Substitutions in a helical minibinder against an Acidobacteriota PBP domain-containing protein

A helical leucine, followed directly by a run of glycines, marks the site examined here. The target is a PBP domain-containing protein from an Acidobacteriota bacterium, possibly one domain of it, and the binder is a 93-residue minibinder. All structures and outcomes are computational predictions, and none has been measured.

Target sequence: MKRRFAVLAATAALGLGAASRAAADDVAVIVNRSNPVMAMTIVQLRSILLGGGAKWTGGGTITVVMTPAGQPERSGILRIVCGMSETDFNSGSGEHPKVFGTGPQVRQSVATTPGAVGFIKASEVDDSVKVVAVDGSSPGQPAYKLKTK

Starting design: MSEREREYRRRIRRFRKRIRKLRKEIRRLRKKAKNPDNKKKIQRFSEEFDRDSDEVLRSLNPENPEETAEELRSFLKSERFLIRYLKRLLRRQ

Structure prediction before any mutation:
Amino acid sequence: MKRRFAVLAATAALGLGAASRAAADDVAVIVNRSNPVMAMTIVQLRSILLGGGAKWTGGGTITVVMTPAGQPERSGILRIVCGMSETDFNSGSGEHPKVFGTGPQVRQSVATTPGAVGFIKASEVDDSVKVVAVDGSSPGQPAYKLKTK
Amino acid sequence: MSEREREYRRRIRRFRKRIRKLRKEIRRLRKKAKNPDNKKKIQRFSEEFDRDSDEVLRSLNPENPEETAEELRSFLKSERFLIRYLKRLLRRQ
């Protein structure tokens, strides 16, 4: 490791680079910016996906928004949060997500739907939506659990 | 004790009773599992069930009974989904 100005910059660059690469594999949980939720647990996410008919504090219905079956962010959520395949998820009586073909379309739906929760690649997040911390971590942090792979 | 606190404690007592009942059902399913992979999956689920039910209890807001009711309801519904899924796995073995 070089100790001159490059050491400080390299340390920052390595940290940013590592966080950026981890964020590229990360699946962000997004909600509408008007939603006061700041954090959720994996247990709460699983309850939403498998329980069906879930409500936010204050009584609004939770609308789950996802990309289609087979997309890596969707498969990752079902595997990590629910412990099941797409087929097993679809054979149950849980939540029936609204489906949009791409991550940006999911993001747009969440941005215009106050009660929505969505799952997109962290690289597709922008300021139109709010990212929710999961089990105390956010995308890009080492402890963050929700991945495409 | 306020009415909110009384409602909160009553919901916690009912939840614990439901958890004991589900735990017993999971043990019964584990005994029925003949396939080693299914037995391992049910054992892992049993351990996660215990940790997750404790986590739900620790995350509740005692000052908000409506939030408490929704969190407990959602958790129990999702665990019943998972238990039904385990039953389907055993029928297929």

The leucine is target L50. In the starting model, S78, F81 and L82 of the binder's third helix gather around it, while binder D52 and E79 form salt bridges with target R46. Binder E70, R73 and K77 hydrogen-bond to the backbone of the target's glycine-rich stretch, G51 to K55. Each step modifies the working design, meaning the best one so far, and is compared with it.

Step 1. S78Q+F81Y+Y85W scores far below the starting design. Originally, binder S78 hydrogen-bonds to target S47, S78 and F81 both touch target L50, and Y85 rests on target D88. The variant cannot be placed reliably, so its contacts are unknown. Each substitution adds bulk, which suggests crowding, but none can be singled out.

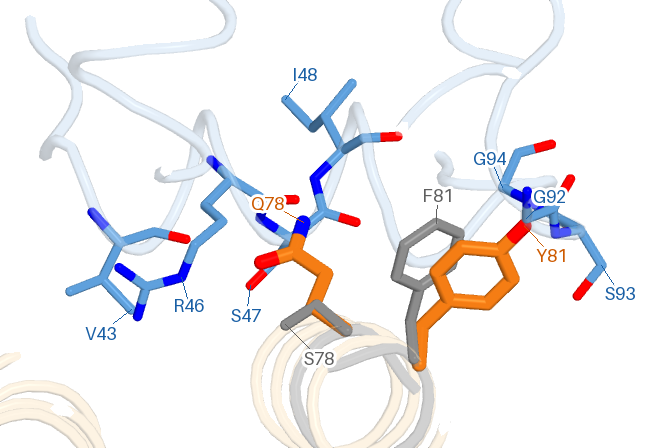
F81Y and S78Q laid onto the earlier design's pose near target R46, S47 and G92 to G94, with old side chains gray, new ones orange and target residues blue. Here and below, any dashes link polar atoms that lie close in one sampled model; the text counts only contacts that most of the models share.

Step 2. E55R+F75M+L82Y scores level with the working design and is not kept. Binder position 55 no longer brings a negative charge near target D135, and M75 touches target V43 as the phenylalanine did. Binder Y82 retains target L50, reaches target C82 and M84, and hydrogen-bonds to the C82 backbone. The binder shifts, gaining contacts through its second helix but losing the D52 salt bridge and E70's hold on target K55. These gains and losses may cancel.

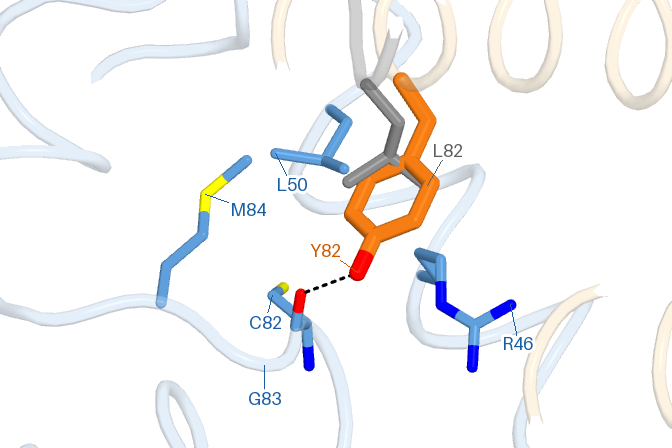
L82Y with target R46, L50, C82 and M84.

Step 3. F81E leaves predicted binding about the same and is not adopted. The binder's phenylalanine covers target L50, M84 and G92 to G94. Glutamate touches only L50 and S93, but hydrogen-bonds to the side chain and backbone of that serine. Binder E70, R73 and K77 each give up a bond to the target backbone. Polar bonding apparently can stand in for some of the ring's packing.

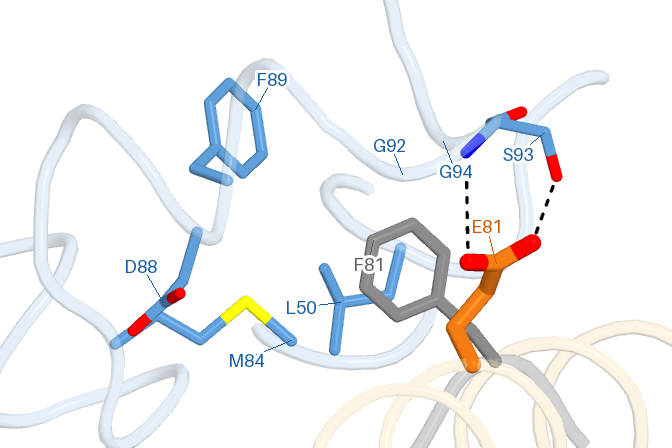
F81E with target L50, M84 and G92 to G94.

Step 4. With L82N, predicted binding is much weaker. Binder L82 lies against target L50, whereas the asparagine variant has no dependable modelled position. Asparagine is close to leucine in size but polar, so the likely cost is an amide facing a hydrocarbon surface that offers it no hydrogen bond.

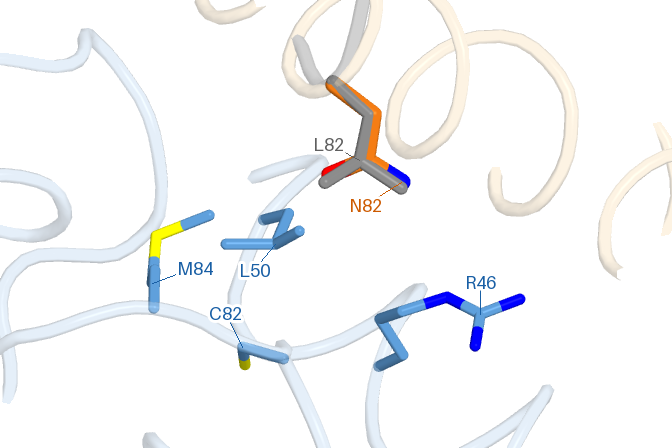
L82N laid onto the earlier design's pose, with target R46, L50, C82 and M84.

Step 5. E67N makes no appreciable difference to the score and is set aside. The binder's glutamate only grazes target T57, while asparagine lies against it and forms a hydrogen bond. Binder K77 meanwhile loses its bond to the target G52 backbone, so the added contact at this edge may be offset.

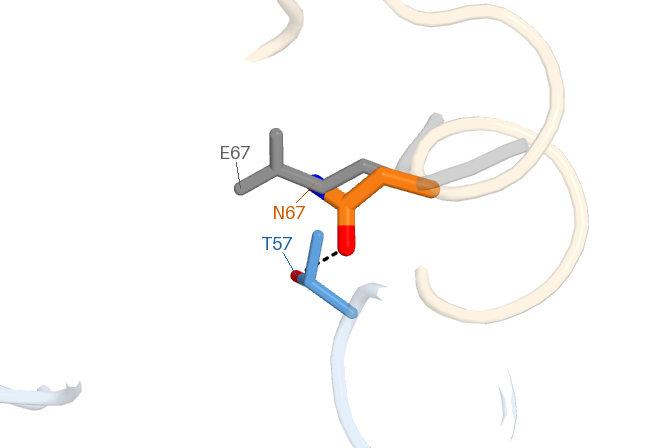
E67N with target T57.

Step 6. L82G is predicted to impair binding severely. Glycine removes the side chain that meets target L50, and no trustworthy complex emerges. It may also loosen the binder's helix. Together with the asparagine and tyrosine variants, this suggests that binder position 82 needs a substantial nonpolar surface.

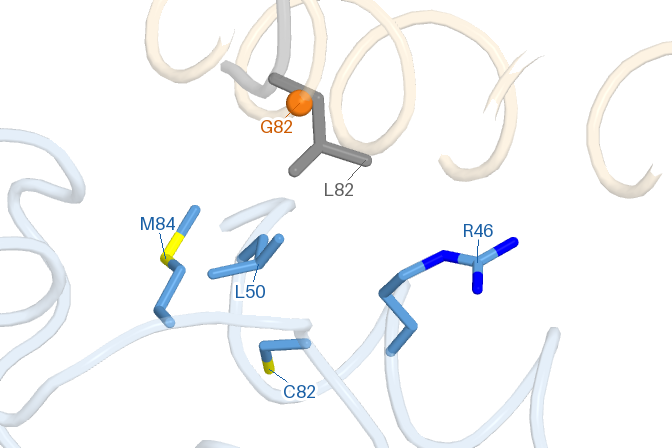
L82G with target R46, L50, C82 and M84.

Step 7. E67L+R73S+R84H is neither superior nor inferior by the score, and the working design stands. Binder L67 settles against target T57. The shorter binder S73 and H84 lose the arginines' hydrogen bonds to target G53 and S93, and binder E70 and K77 also release the target backbone. These outlying bonds seem dispensable, although the leucine could be compensating for them.

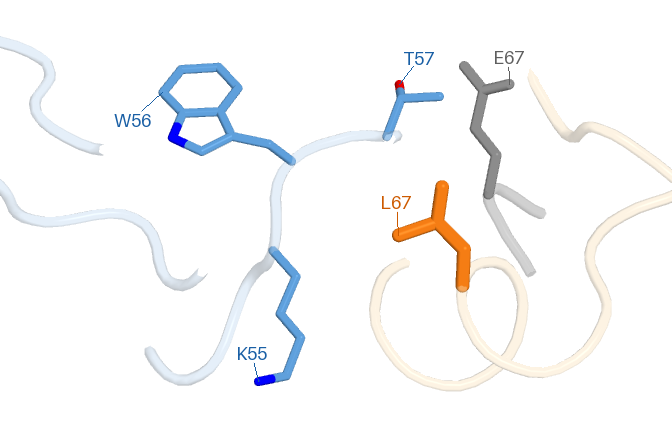
E67L with target K55, W56 and T57.

Step 8. R73W+L82I+Y85E is far inferior by the score. The original residues contact target G53, L50 and D88, respectively, but the variant's placement is too uncertain to interpret. A glutamate could repel target D88, and beta-branched isoleucine could fit target L50 poorly. Neither effect is separable from the other or from the added tryptophan.

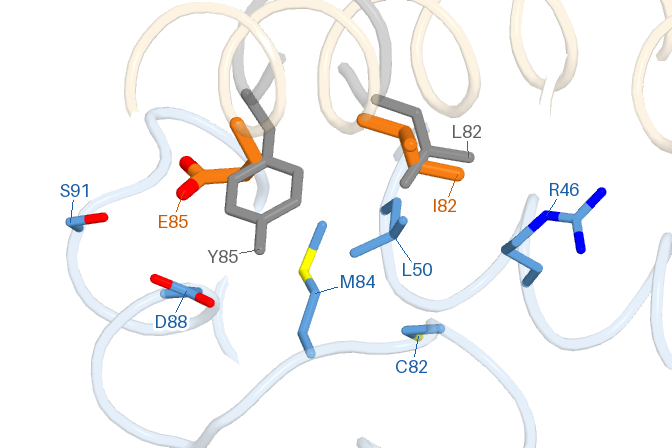
L82I and Y85E with target L50, M84, D88 and S91.

Step 9. S78L scores far below the working design. The binder's small serine sits against target S47 and L50 and hydrogen-bonds to S47, while the leucine variant yields no credible binding arrangement. Although target L50 is hydrophobic, there is probably too little room here for a longer side chain, which would also fit the glutamine in step 1.

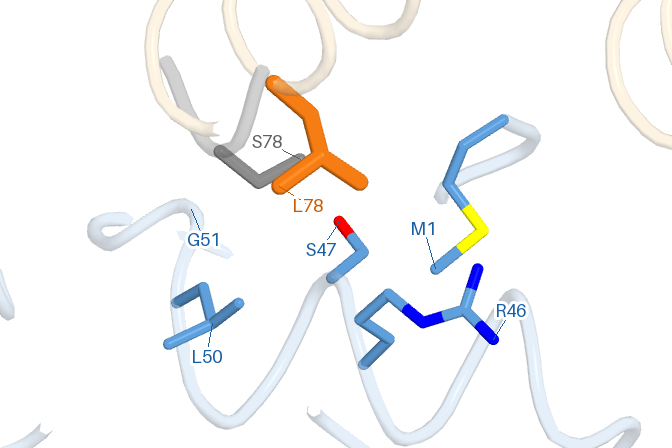
S78L with target R46, S47, L50 and G51.

Step 10. S59Q+E67D+S78A is predicted to improve binding and becomes the working design. Binder Q59 brushes target T41 and Q44, where the serine had no lasting contact, and binder D67 sits more closely against target T57 than the glutamate did. Binder A78 still fits against target S47 and L50, without the serine's hydrogen bond. That bond is evidently not required, and small size may matter more, but the gain belongs to the substitutions as a group.

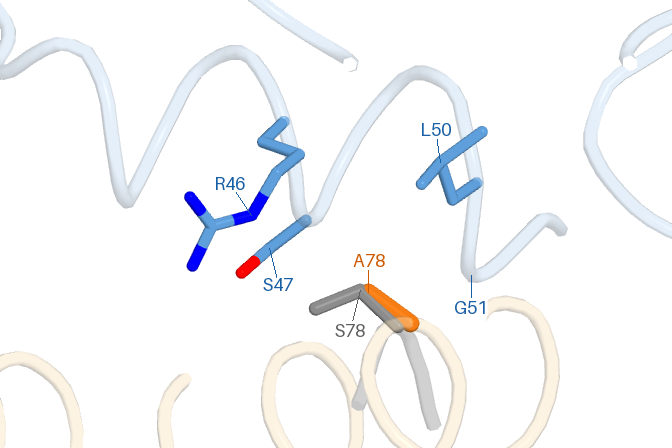
S78A with target R46, S47, L50 and G51.

Step 11. K77R scores on a par with the working design and is not retained. Like the binder's lysine, arginine lies along target G51 and donates hydrogen bonds to the backbone of G51 and G52. Binder E70 loses its bond to target K55. Either long, basic side chain appears to suit these exposed carbonyls.

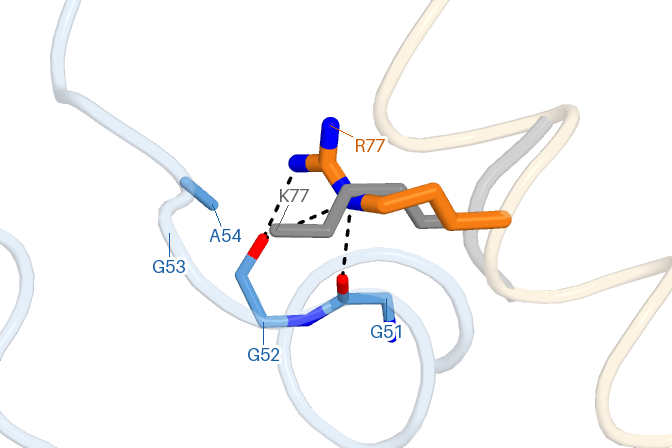
K77R with target G51 to A54.

Step 12. Predicted binding is far weaker with D52W. The binder's aspartate touches target V43 and pairs with target R46. Tryptophan contacts target I42 and V43 but cannot form the salt bridge, and binder D67 and E70 come away from target T57 and K55. The added hydrophobic contact does not appear to repay the lost charge pair, and the ring's bulk may also disturb the fit.

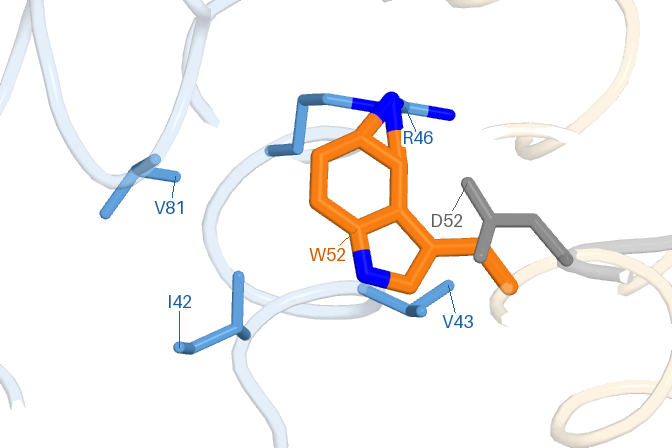
D52W with target I42, V43 and R46.

Step 13. Y85M scores far above the working design and is carried forward. At this stage, binder Y85 both rests on target D88 and hydrogen-bonds to it, whereas methionine keeps only the packing. Binder K77 loses its bond to target G52, and binder F81 and R84 lose contact with target S93. The contacts do not explain the gain. One possibility is that a slimmer, flexible side chain lets the helix seat more comfortably.

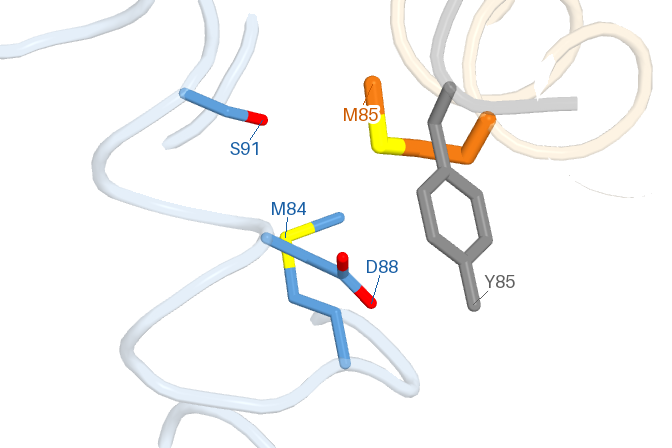
Y85M with target M84, D88 and S91.

Step 14. Q93E leaves the score essentially unchanged and is not kept. This is the binder's last residue, and neither glutamine nor glutamate engages the target consistently, so the added charge has no evident partner.

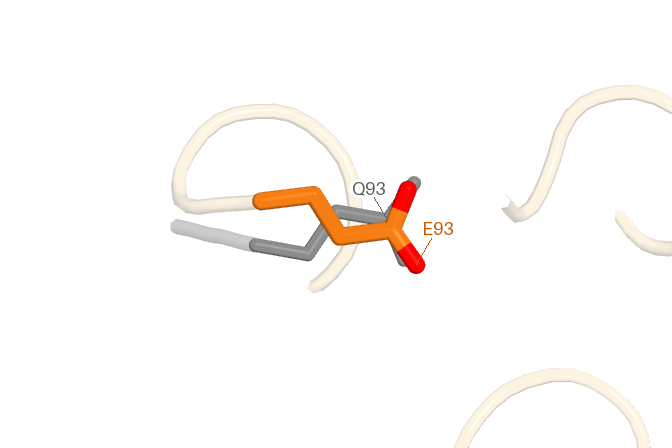
Q93E, with no target residue close enough to be drawn.

Step 15. E70N is superior by the score and joins the working design. By now, binder E70 only skims target G53 and K55. The shorter, neutral asparagine lies against target K55, while binder K77 loses its hydrogen bond to target G51. Closer packing may account for the gain, as the glutamate was forming no salt bridge with the target's lysine.

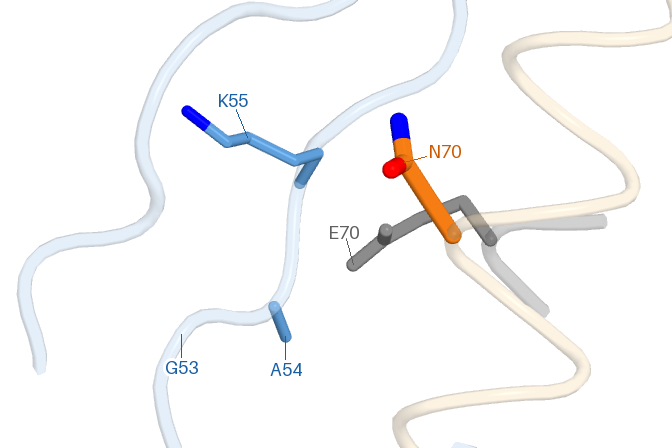
E70N with target G53, A54 and K55.

Step 16. N70Q+F81W+R88D gives weaker predicted binding. Binder Q70 keeps target K55 and adds contact with A54 and a bond to the G53 backbone. Binder W81 covers the same target residues as the phenylalanine: L50, M84, F89, G92 and G94. The aspartate at binder position 88 loses the arginine's hydrogen bond to target S91. Binder M85 gains target M84, but binder D67 and L82 lose target T57 and R46. The charge reversal near the target's own D88 is a plausible cause, though it is not isolated.

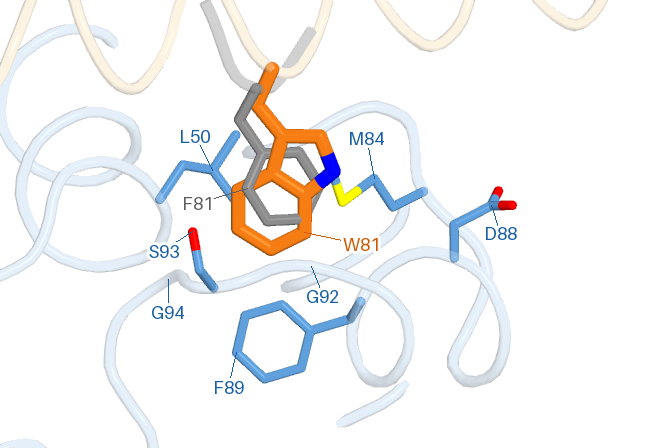
F81W with target L50, M84, F89, G92 and G94.

Step 17. N61T has no clear effect on predicted binding and is not adopted. Neither residue at this binder loop position holds a contact with the target. Binder L82 loses its contact with target R46 at no apparent cost.

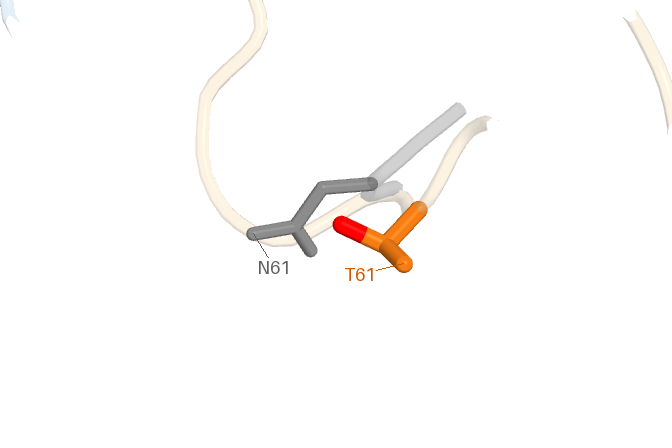
N61T, with no target residue near enough to be shown.

The best design is the one from step 15, carrying S59Q+E67D+E70N+S78A+Y85M. It scores far above the start, and its interface is predicted with confidence.

Final design: MSEREREYRRRIRRFRKRIRKLRKEIRRLRKKAKNPDNKKKIQRFSEEFDRDSDEVLRQLNPENPEDTANELRSFLKAERFLIRMLKRLLRRQ

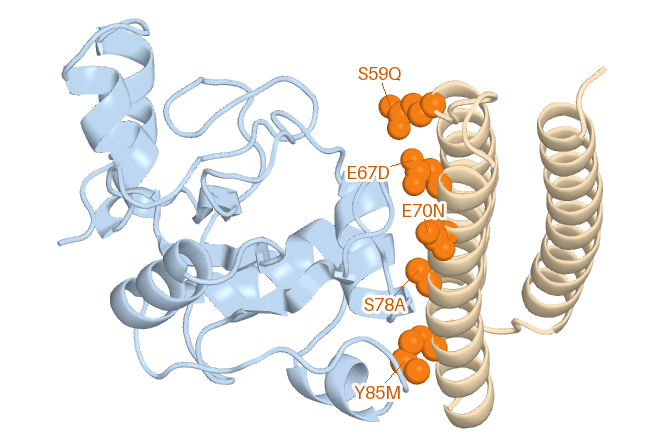
The whole final complex, with the target pale blue, the binder pale orange and side chains that differ from the start as orange spheres.

The predictions favor a binder whose third helix fits closely around target L50. Binder position 78 suits a small residue, alanine or serine, and position 82 a sizeable hydrophobic one such as leucine, with tyrosine tolerated in one combination. Phenylalanine at binder position 81 spans target L50, M84 and F89, although glutamate scores similarly. Methionine at binder position 85, against target D88, gives the largest predicted gain.

Around this core, the favored design keeps binder D52 and E79 paired with target R46, F75 on target V43, and R88 bonded to target S91. It places short polar residues at binder positions 67 and 70, against target T57 and K55, and lysine or arginine serves at position 77. The predictions disfavor bulk at binder position 78, asparagine or glycine at 82, and tryptophan in place of the acid at 52. Acidic residues at binder positions 85 and 88 are suspect, but appear only in combinations. Extra hydrogen bonds at the rim are a poor guide, since each predicted improvement comes with the loss of such bonding.